User: A tyrosine sits among leucines and a valine on one helix of this target, a STAS domain-containing protein from Maritimibacter. How does my 87-residue minibinder meet that surface?

Target: MIDHTYLRDFGVHHLRVRDPFSLDEFRALLSGGAPFDDVDIPPLKTIIIDLRGVDLSGLTDAEMRRHAMFKSTVDKSITNVNCAYLVDSVEAQAKVRLALVYSALSDVTSEAKTLVSERPDEVESWVSGLMPETPPGLLDQLEALKDGSARKQV

Starting binder: QLEEELRDFREFLREAREEIRKAREEGNPRAERAEALVAFVADSVSSDSKSPAGPNRELAAMLRRIMRFAEDRLRRIIDRLRRRARR

Backbone model:
Amino acid sequence: MIDHTYLRDFGVHHLRVRDPFSLDEFRALLSGGAPFDDVDIPPLKTIIIDLRGVDLSGLTDAEMRRHAMFKSTVDKSITNVNCAYLVDSVEAQAKVRLALVYSALSDVTSEAKTLVSERPDEVESWVSGLMPETPPGLLDQLEALKDGSARKQV
Amino acid sequence: QLEEELRDFREFLREAREEIRKAREEGNPRAERAEALVAFVADSVSSDSKSPAGPNRELAAMLRRIMRFAEDRLRRIIDRLRRRARR
Repeated sequence: MIDHTYLRDFGVHHLRVRDPFSLDEFRALLSGGAPFDDVDIPPLKTIIIDLRGVDLSGLTDAEMRRHAMFKSTVDKSITNVNCAYLVDSVEAQAKVRLALVYSALSDVTSEAKTLVSERPDEVESWVSGLMPETPPGLLDQLEALKDGSARKQV
Repeated sequence: QLEEELRDFREFLREAREEIRKAREEGNPRAERAEALVAFVADSVSSDSKSPAGPNRELAAMLRRIMRFAEDRLRRIIDRLRRRARR
């Protein structure tokens, strides 16, 4: 399950992943292109993939390889985006980092920046480094979005 | 066993960095990207070995497969860098 929220004040897309985890949902997003094809989106597209509390047992070596091969066939205007992966355990961070090795070595021309972190404040700092005009408060949004949909009226 | 494989892989990465450094000194335009890839691979593999308990059995198996995959792909990249140098 993937819940998409565009955090307009910060210019970032937030993808909240909930169990059951499925790379098929990510591949469907990449194939559709819909949230990331808007011509009004800033040139420095930035996405936060929020995996806190998600069971990643389905992220096997075979799934990592399949996903990397799929991404290498997708138009770079869709896949060449800055991604922060927010996790809540050392084991989840390790799995995500290893999956990203497959992606990086399958598409050597990508210049997208990537962060994997257990710390929402590190994610906030990283986003601010990419977009210096970012207002304060992204950390508060990430805390609100962890377990709820507290920003329905934004 | 995994420690020996990691040591061998780190030695491979050191050798790869040296070949990339040579290509960079010769002005090869692909050397910068190759350097970034090697650094990213090294960091990702090292982050798993920093756990106090070490990686579990599943993660260790993933590390072995990824090291083989990365070695294969990086050798191809280095071979392309070398062919440009011999022009």

Model: Binder helices 2 and 3 cover that tyrosine, Y102, and the target's L98, V101 and L105, with target charges D61, K95 and R97 around the rim. All structures and binding effects here, however believable, are computed rather than measured.

User: What does S44->I do in binder helix 2?

Model: It ranks worse, so the start remains the working design. Serine rests against target R97, and isoleucine adds V101, but binder R33 and M62 lose their packing on target V108 and T60, respectively. The branched side chain may nudge the binder out of position.

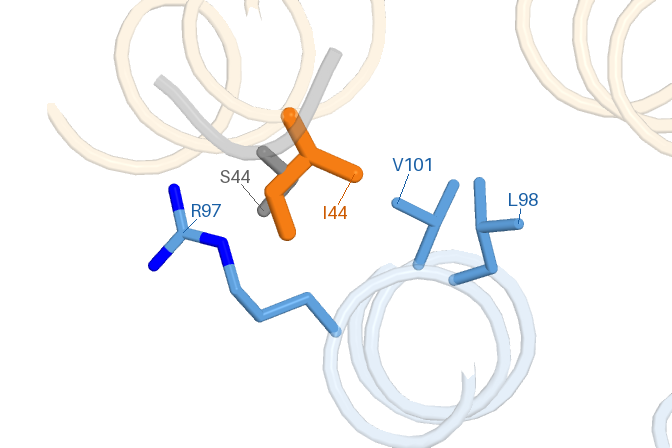
S44->I near target R97, L98 and V101, with the old side chain gray, the new one orange and target residues blue. In every panel, a dashed line is a polar contact in that particular model; only those that persist from model to model count as bonds in the text.

User: And R65->N in binder helix 3?

Model: This replacement is expected to enhance affinity and is kept. Arginine forms a salt bridge with target D61, whereas asparagine stays against D61 without one. The contacts don't explain the gain, but that bridge appears dispensable.

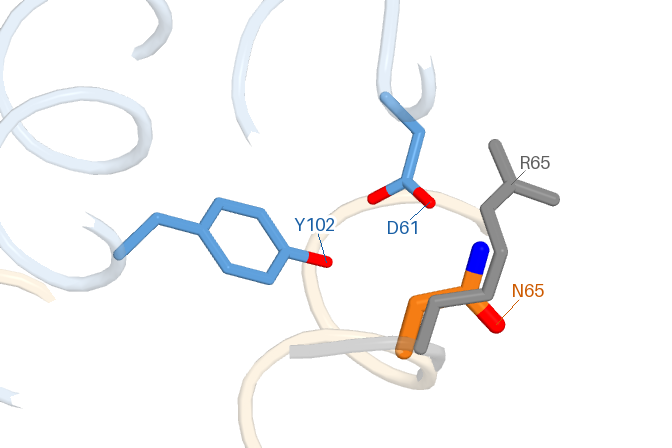
Binder R65->N beside target D61 and Y102.

User: What about reversing a charge with D48->K?

Model: The ranking hardly moves, so aspartate stays. Both side chains touch target A94. Lysine also reaches target R97, where repulsion between positive charges may cancel the added packing.

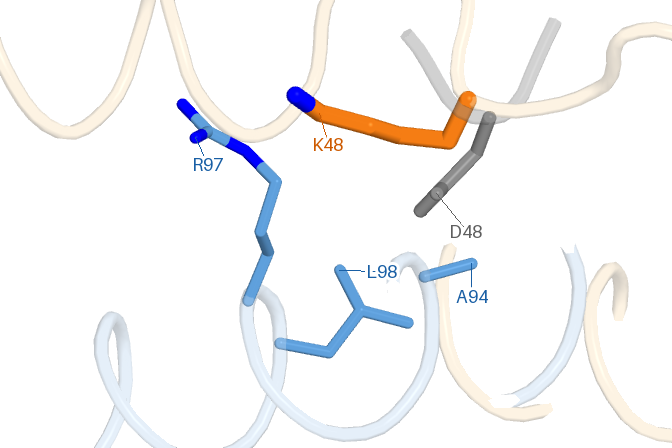
D48->K with target A94, R97 and L98.

User: How does D48->Q + I66->L fare?

Model: It is a predicted gain, and both enter the working design. Glutamine keeps the contact with target A94, hydrogen-bonds to its backbone and reaches L98. Leucine covers target L98, V101 and Y102 as isoleucine does, and its backbone now hydrogen-bonds to Y102. Binder F69 also picks up target R65. Either replacement could be responsible.

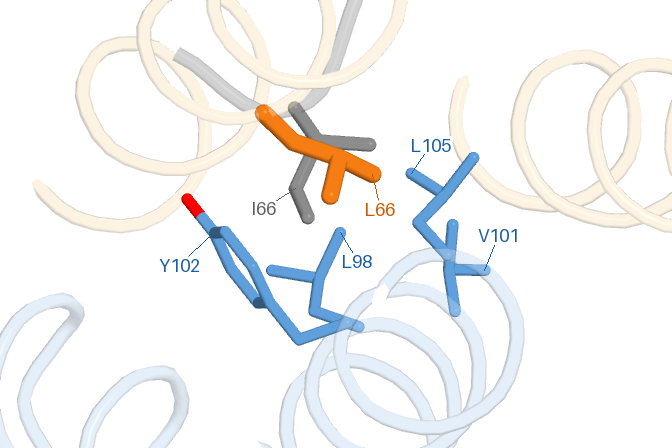
I66->L among target L98, V101, Y102 and L105.

User: What comes of E4->R + E35->L + F69->A?

Model: Predicted affinity is about level, and none is kept. Binder positions 4 and 35 have no lasting target contact either way. F69 lies against target R65, Y102 and L105, while alanine only grazes the latter two, and binder V41 and L74 let go of L105. The contacts leave unexplained why losing this packing costs so little.

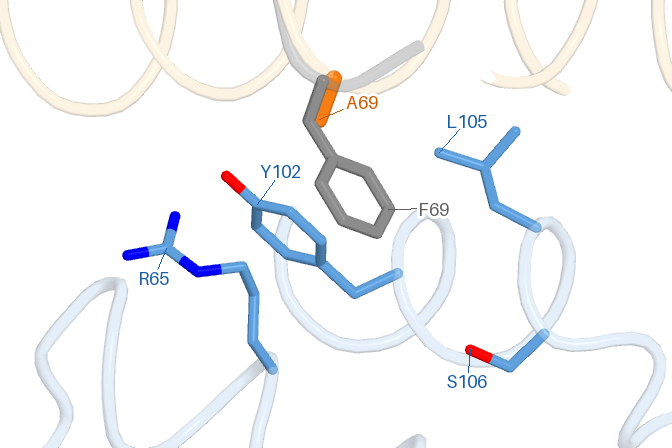
F69->A facing target R65, Y102, L105 and S106.

User: Suppose the round is M62->E + L66->F?

Model: That brings a large predicted loss, so the pair is dropped. Methionine nestles among target T60, D61, M64 and K95; glutamate gives this up and puts a negative charge near D61. Phenylalanine adds target L105 but loses the hydrogen bond to Y102, and binder Q48 comes away from target A94. Repulsion and crowding may both contribute.

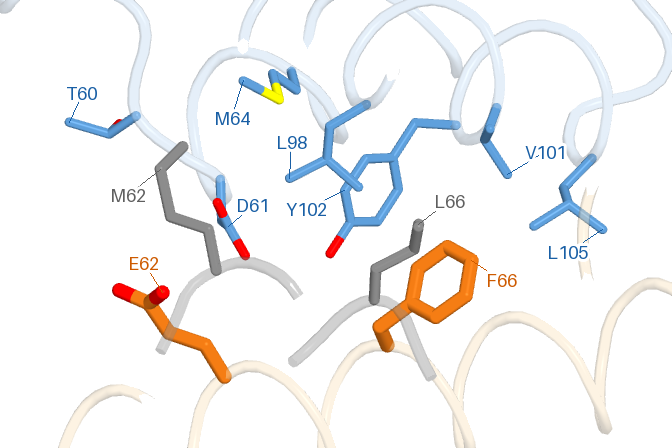
M62->E + L66->F with target T60, D61, M64, L98, V101, Y102 and L105.

User: And D79->R, further along helix 3?

Model: It ranks about the same and is not adopted. Neither side chain holds a contact with the target, which probably explains why the charge makes little difference.

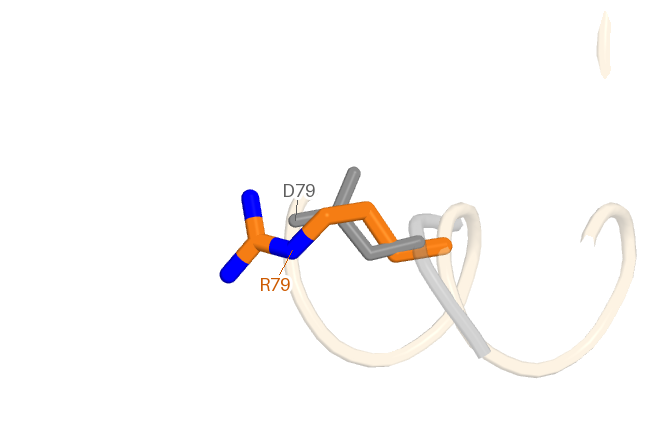
D79->R, with no target residue near enough to draw.

User: How about F40->I + Q48->M + L66->Y?

Model: Together they are expected to reduce affinity sharply and are discarded. In the working design, F40 covers target L100, V101 and A104, Q48 bonds to target A94, and L66 sits on the hydrophobic center. The variant has no reliably predicted binding arrangement, so its contacts are unknown and no single replacement can be blamed.

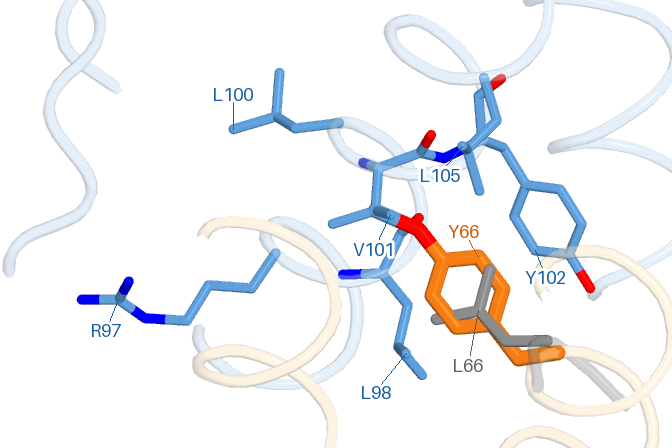
L66->Y with target R97, L98, L100, V101, Y102 and L105.

User: What happens with L59->I + A70->T?

Model: Neither a gain nor a loss is predicted, and the working design stands. Binder position 59 trades target E91 for K95 while keeping A94, and threonine meets target L105 just as alanine does. Binder V41 loses its L105 contact, but the pair seems tolerated.

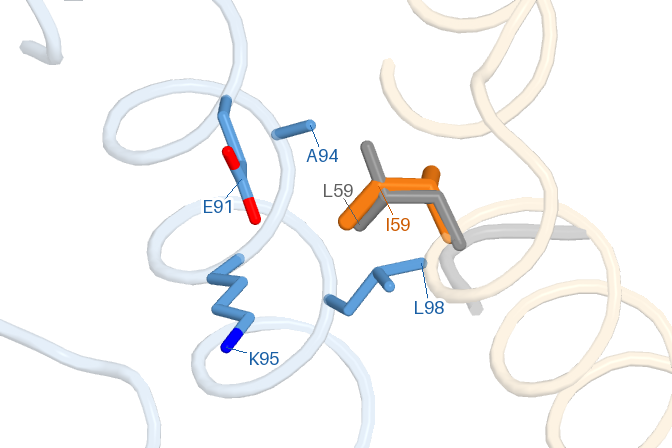
L59->I beside target E91, A94, K95 and L98.

User: And R10->F + S44->N + L63->N?

Model: This round ranks level, so nothing carries forward. Where serine only brushes target V101, N44 packs against V101 and R97 and hydrogen-bonds to the latter. Binder position 10 stays off the target, and position 63 skims target L98 before and after. The new contacts may be worth little, or the other replacements may offset them.

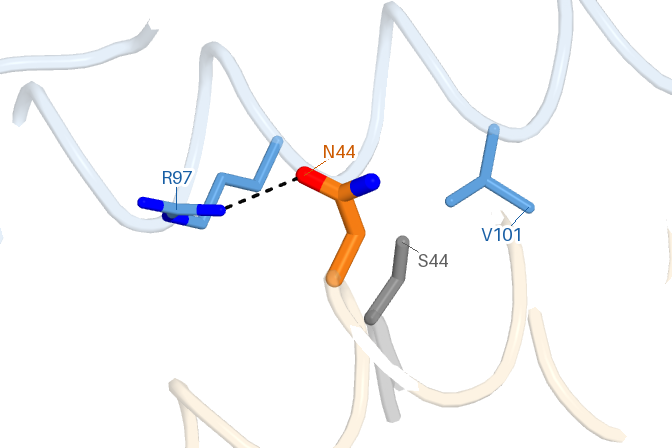
S44->N next to target R97 and V101.

User: What does M62->Q + L63->N give?

Model: It ranks far worse and is set aside. Glutamine hydrogen-bonds to target D61, K95 and the backbone of L59, but lacks methionine's packing on T60 and M64. Binder position 63 still just skims target L98. Since L63->N also appears in the level round before, suspicion falls on M62->Q: its hydrogen bonds may not repay the cost of stripping water from an amide.

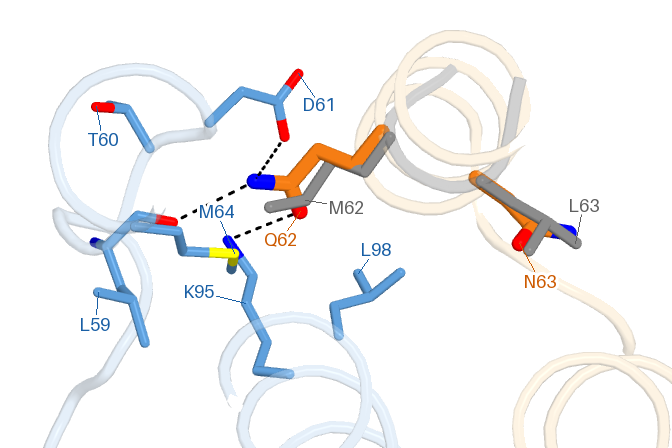
M62->Q + L63->N with target L59, T60, D61, M64, K95 and L98.

User: How does R33->Q + N65->V + L66->R compare?

Model: The predicted loss is large, and all three are dropped. In the working design, R33 touches target T109, N65 hydrogen-bonds to target D61, and L66 lies on target L98, V101 and Y102. The variant cannot be placed with confidence. Burying arginine's charge on that nonpolar patch is a plausible cause, though it is not isolated.

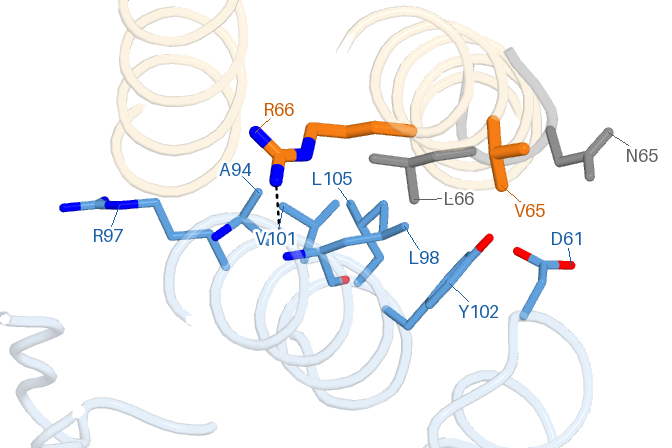
N65->V + L66->R with target D61, A94, R97, L98, V101, Y102 and L105.

User: What about L37->N + F69->Q?

Model: This is expected to reduce affinity greatly, so neither stays. Binder L37 and F69 both meet target L105, with L37 also on target A104 and F69 on target R65 and Y102. How the variant would sit is uncertain. Given the tolerated round containing F69->A, losing L37 or bringing polar groups onto this patch may matter more than losing the ring.

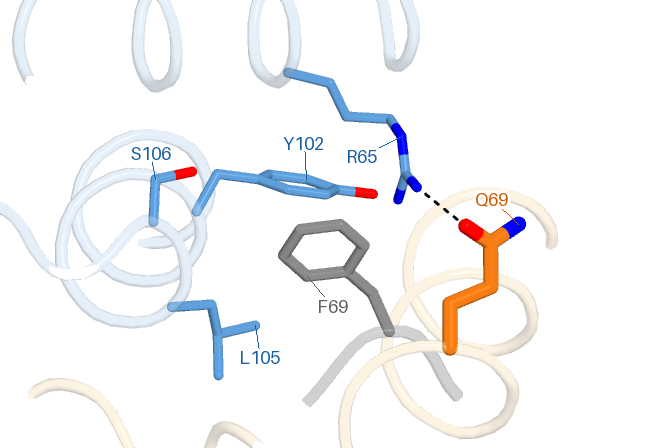
F69->Q near target R65, Y102, L105 and S106.

User: And R73->K?

Model: Expected affinity is essentially unchanged, so arginine remains. It makes only glancing contact with target L105, while lysine packs there more fully. Both offer a long, positively charged chain, which may make them interchangeable.

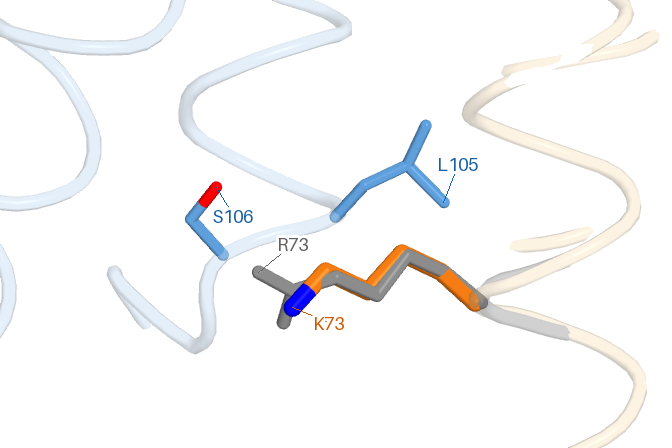
R73->K beside target L105 and S106.

User: Where does V41->L + Q48->R land?

Model: It ranks far worse than the working design and is rejected. Leucine keeps target L105 and adds V101, but arginine abandons glutamine's hold on target A94 and L98, and binder L74 slips off L105. Lysine is tolerated at position 48, so charge alone seems an unlikely cause; the lost contacts or extra bulk at 41 may be involved.

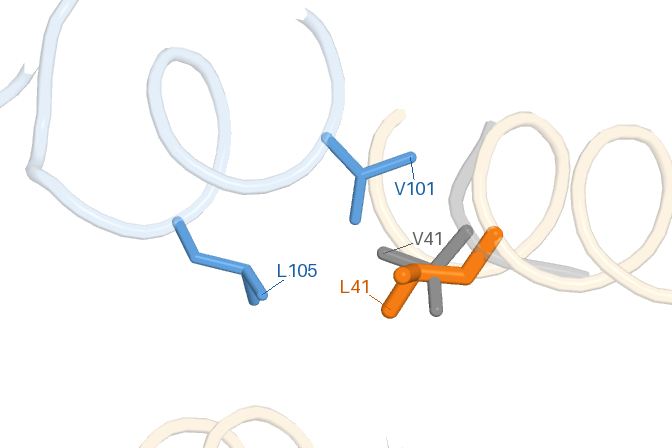
V41->L with target V101 and L105.

User: What follows from S44->N + S47->I + S51->V?

Model: A predicted gain, and all three join the working design. N44 again hydrogen-bonds to target R97 and packs against V101. I47 leans on R97, which serine scarcely reaches, and V51, in a binder loop, newly grazes target V90 and A94. Binder E58 loses both a salt bridge to target K95 and a like-charge approach to E91. Enclosing R97 may help, though no replacement is tested alone.

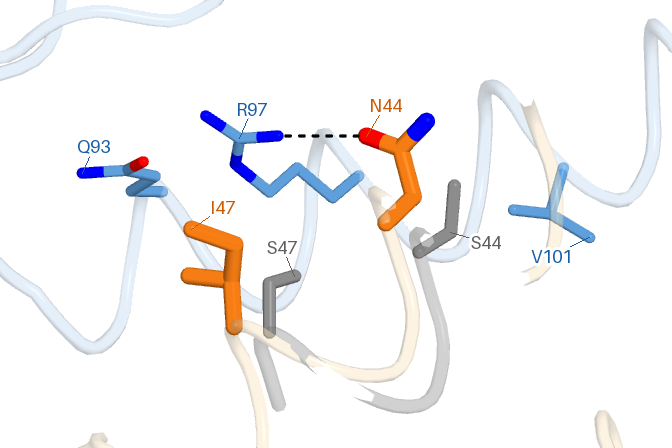
S44->N + S47->I near target Q93, R97 and V101.

User: How does L66->F + I77->Y do?

Model: A steep loss is predicted, and the pair is left out. Phenylalanine adds target L105, and tyrosine firms up isoleucine's faint contact with target V108. However, the hydrogen bond from binder position 66 to target Y102 disappears, as does one from binder R73 to the target's L105 backbone. Both rounds containing F66 lose the Y102 bond, suggesting the ring is too bulky.

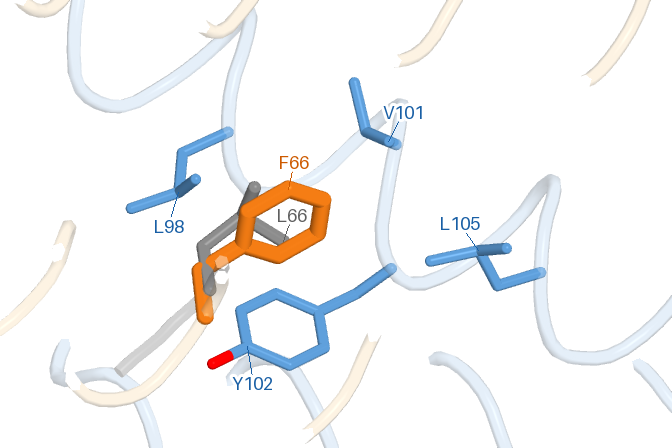
L66->F among target L98, V101, Y102 and L105.

User: And R33->L + Q48->M?

Model: The ranking holds steady, and neither is taken up. Arginine rests on target T109, whereas leucine only brushes V108 and T109. Methionine loses the hydrogen bond to target A94 but lies along A94, R97 and L98, so packing may substitute for that bond.

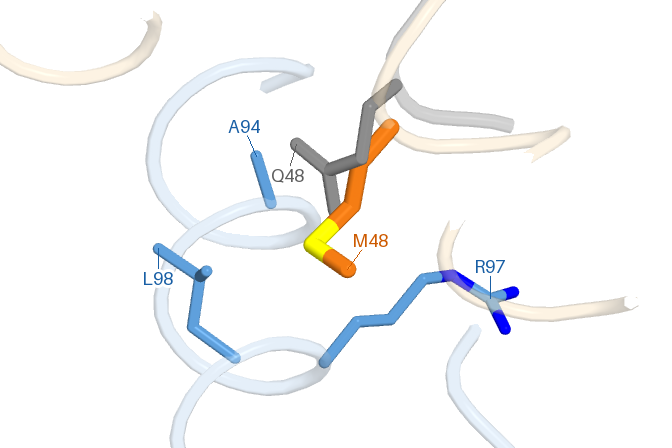
Q48->M with target A94, R97 and L98.

User: Which design ranks best overall?

Model: The one carrying S44->N + S47->I + D48->Q + S51->V + R65->N + I66->L. It ranks far better than the start, and its interface is confidently predicted.

Final binder: QLEEELRDFREFLREAREEIRKAREEGNPRAERAEALVAFVADNVSIQSKVPAGPNRELAAMLRNLMRFAEDRLRRIIDRLRRRARR

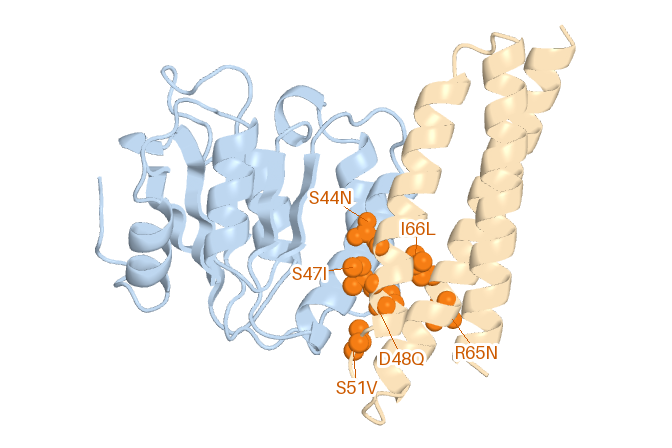
The final complex, with the target pale blue, the binder pale orange and side chains that differ from the start as orange spheres.

User: So what does this target want from a binder?

Model: The predictions favor nonpolar cover for the target helix from L98 to L105, supplied by binder L37, F40, V41, L66 and L74, with F69 apparently less essential. They favor leucine at binder position 66 and methionine at 62, against target T60, D61, M64 and K95.

At the rim, the favored design uses neutral amides: binder N44 at target R97, Q48 at the target's A94 backbone, and N65 at target D61. Binder I47 adds packing on R97.

Isoleucine at binder position 44 is disfavored. On the less direct evidence of combined replacements, the predictions also argue against aromatic or charged side chains at 66, polar ones at 62, polar ones at 37 and 69 together, and leucine at 41 paired with arginine at 48.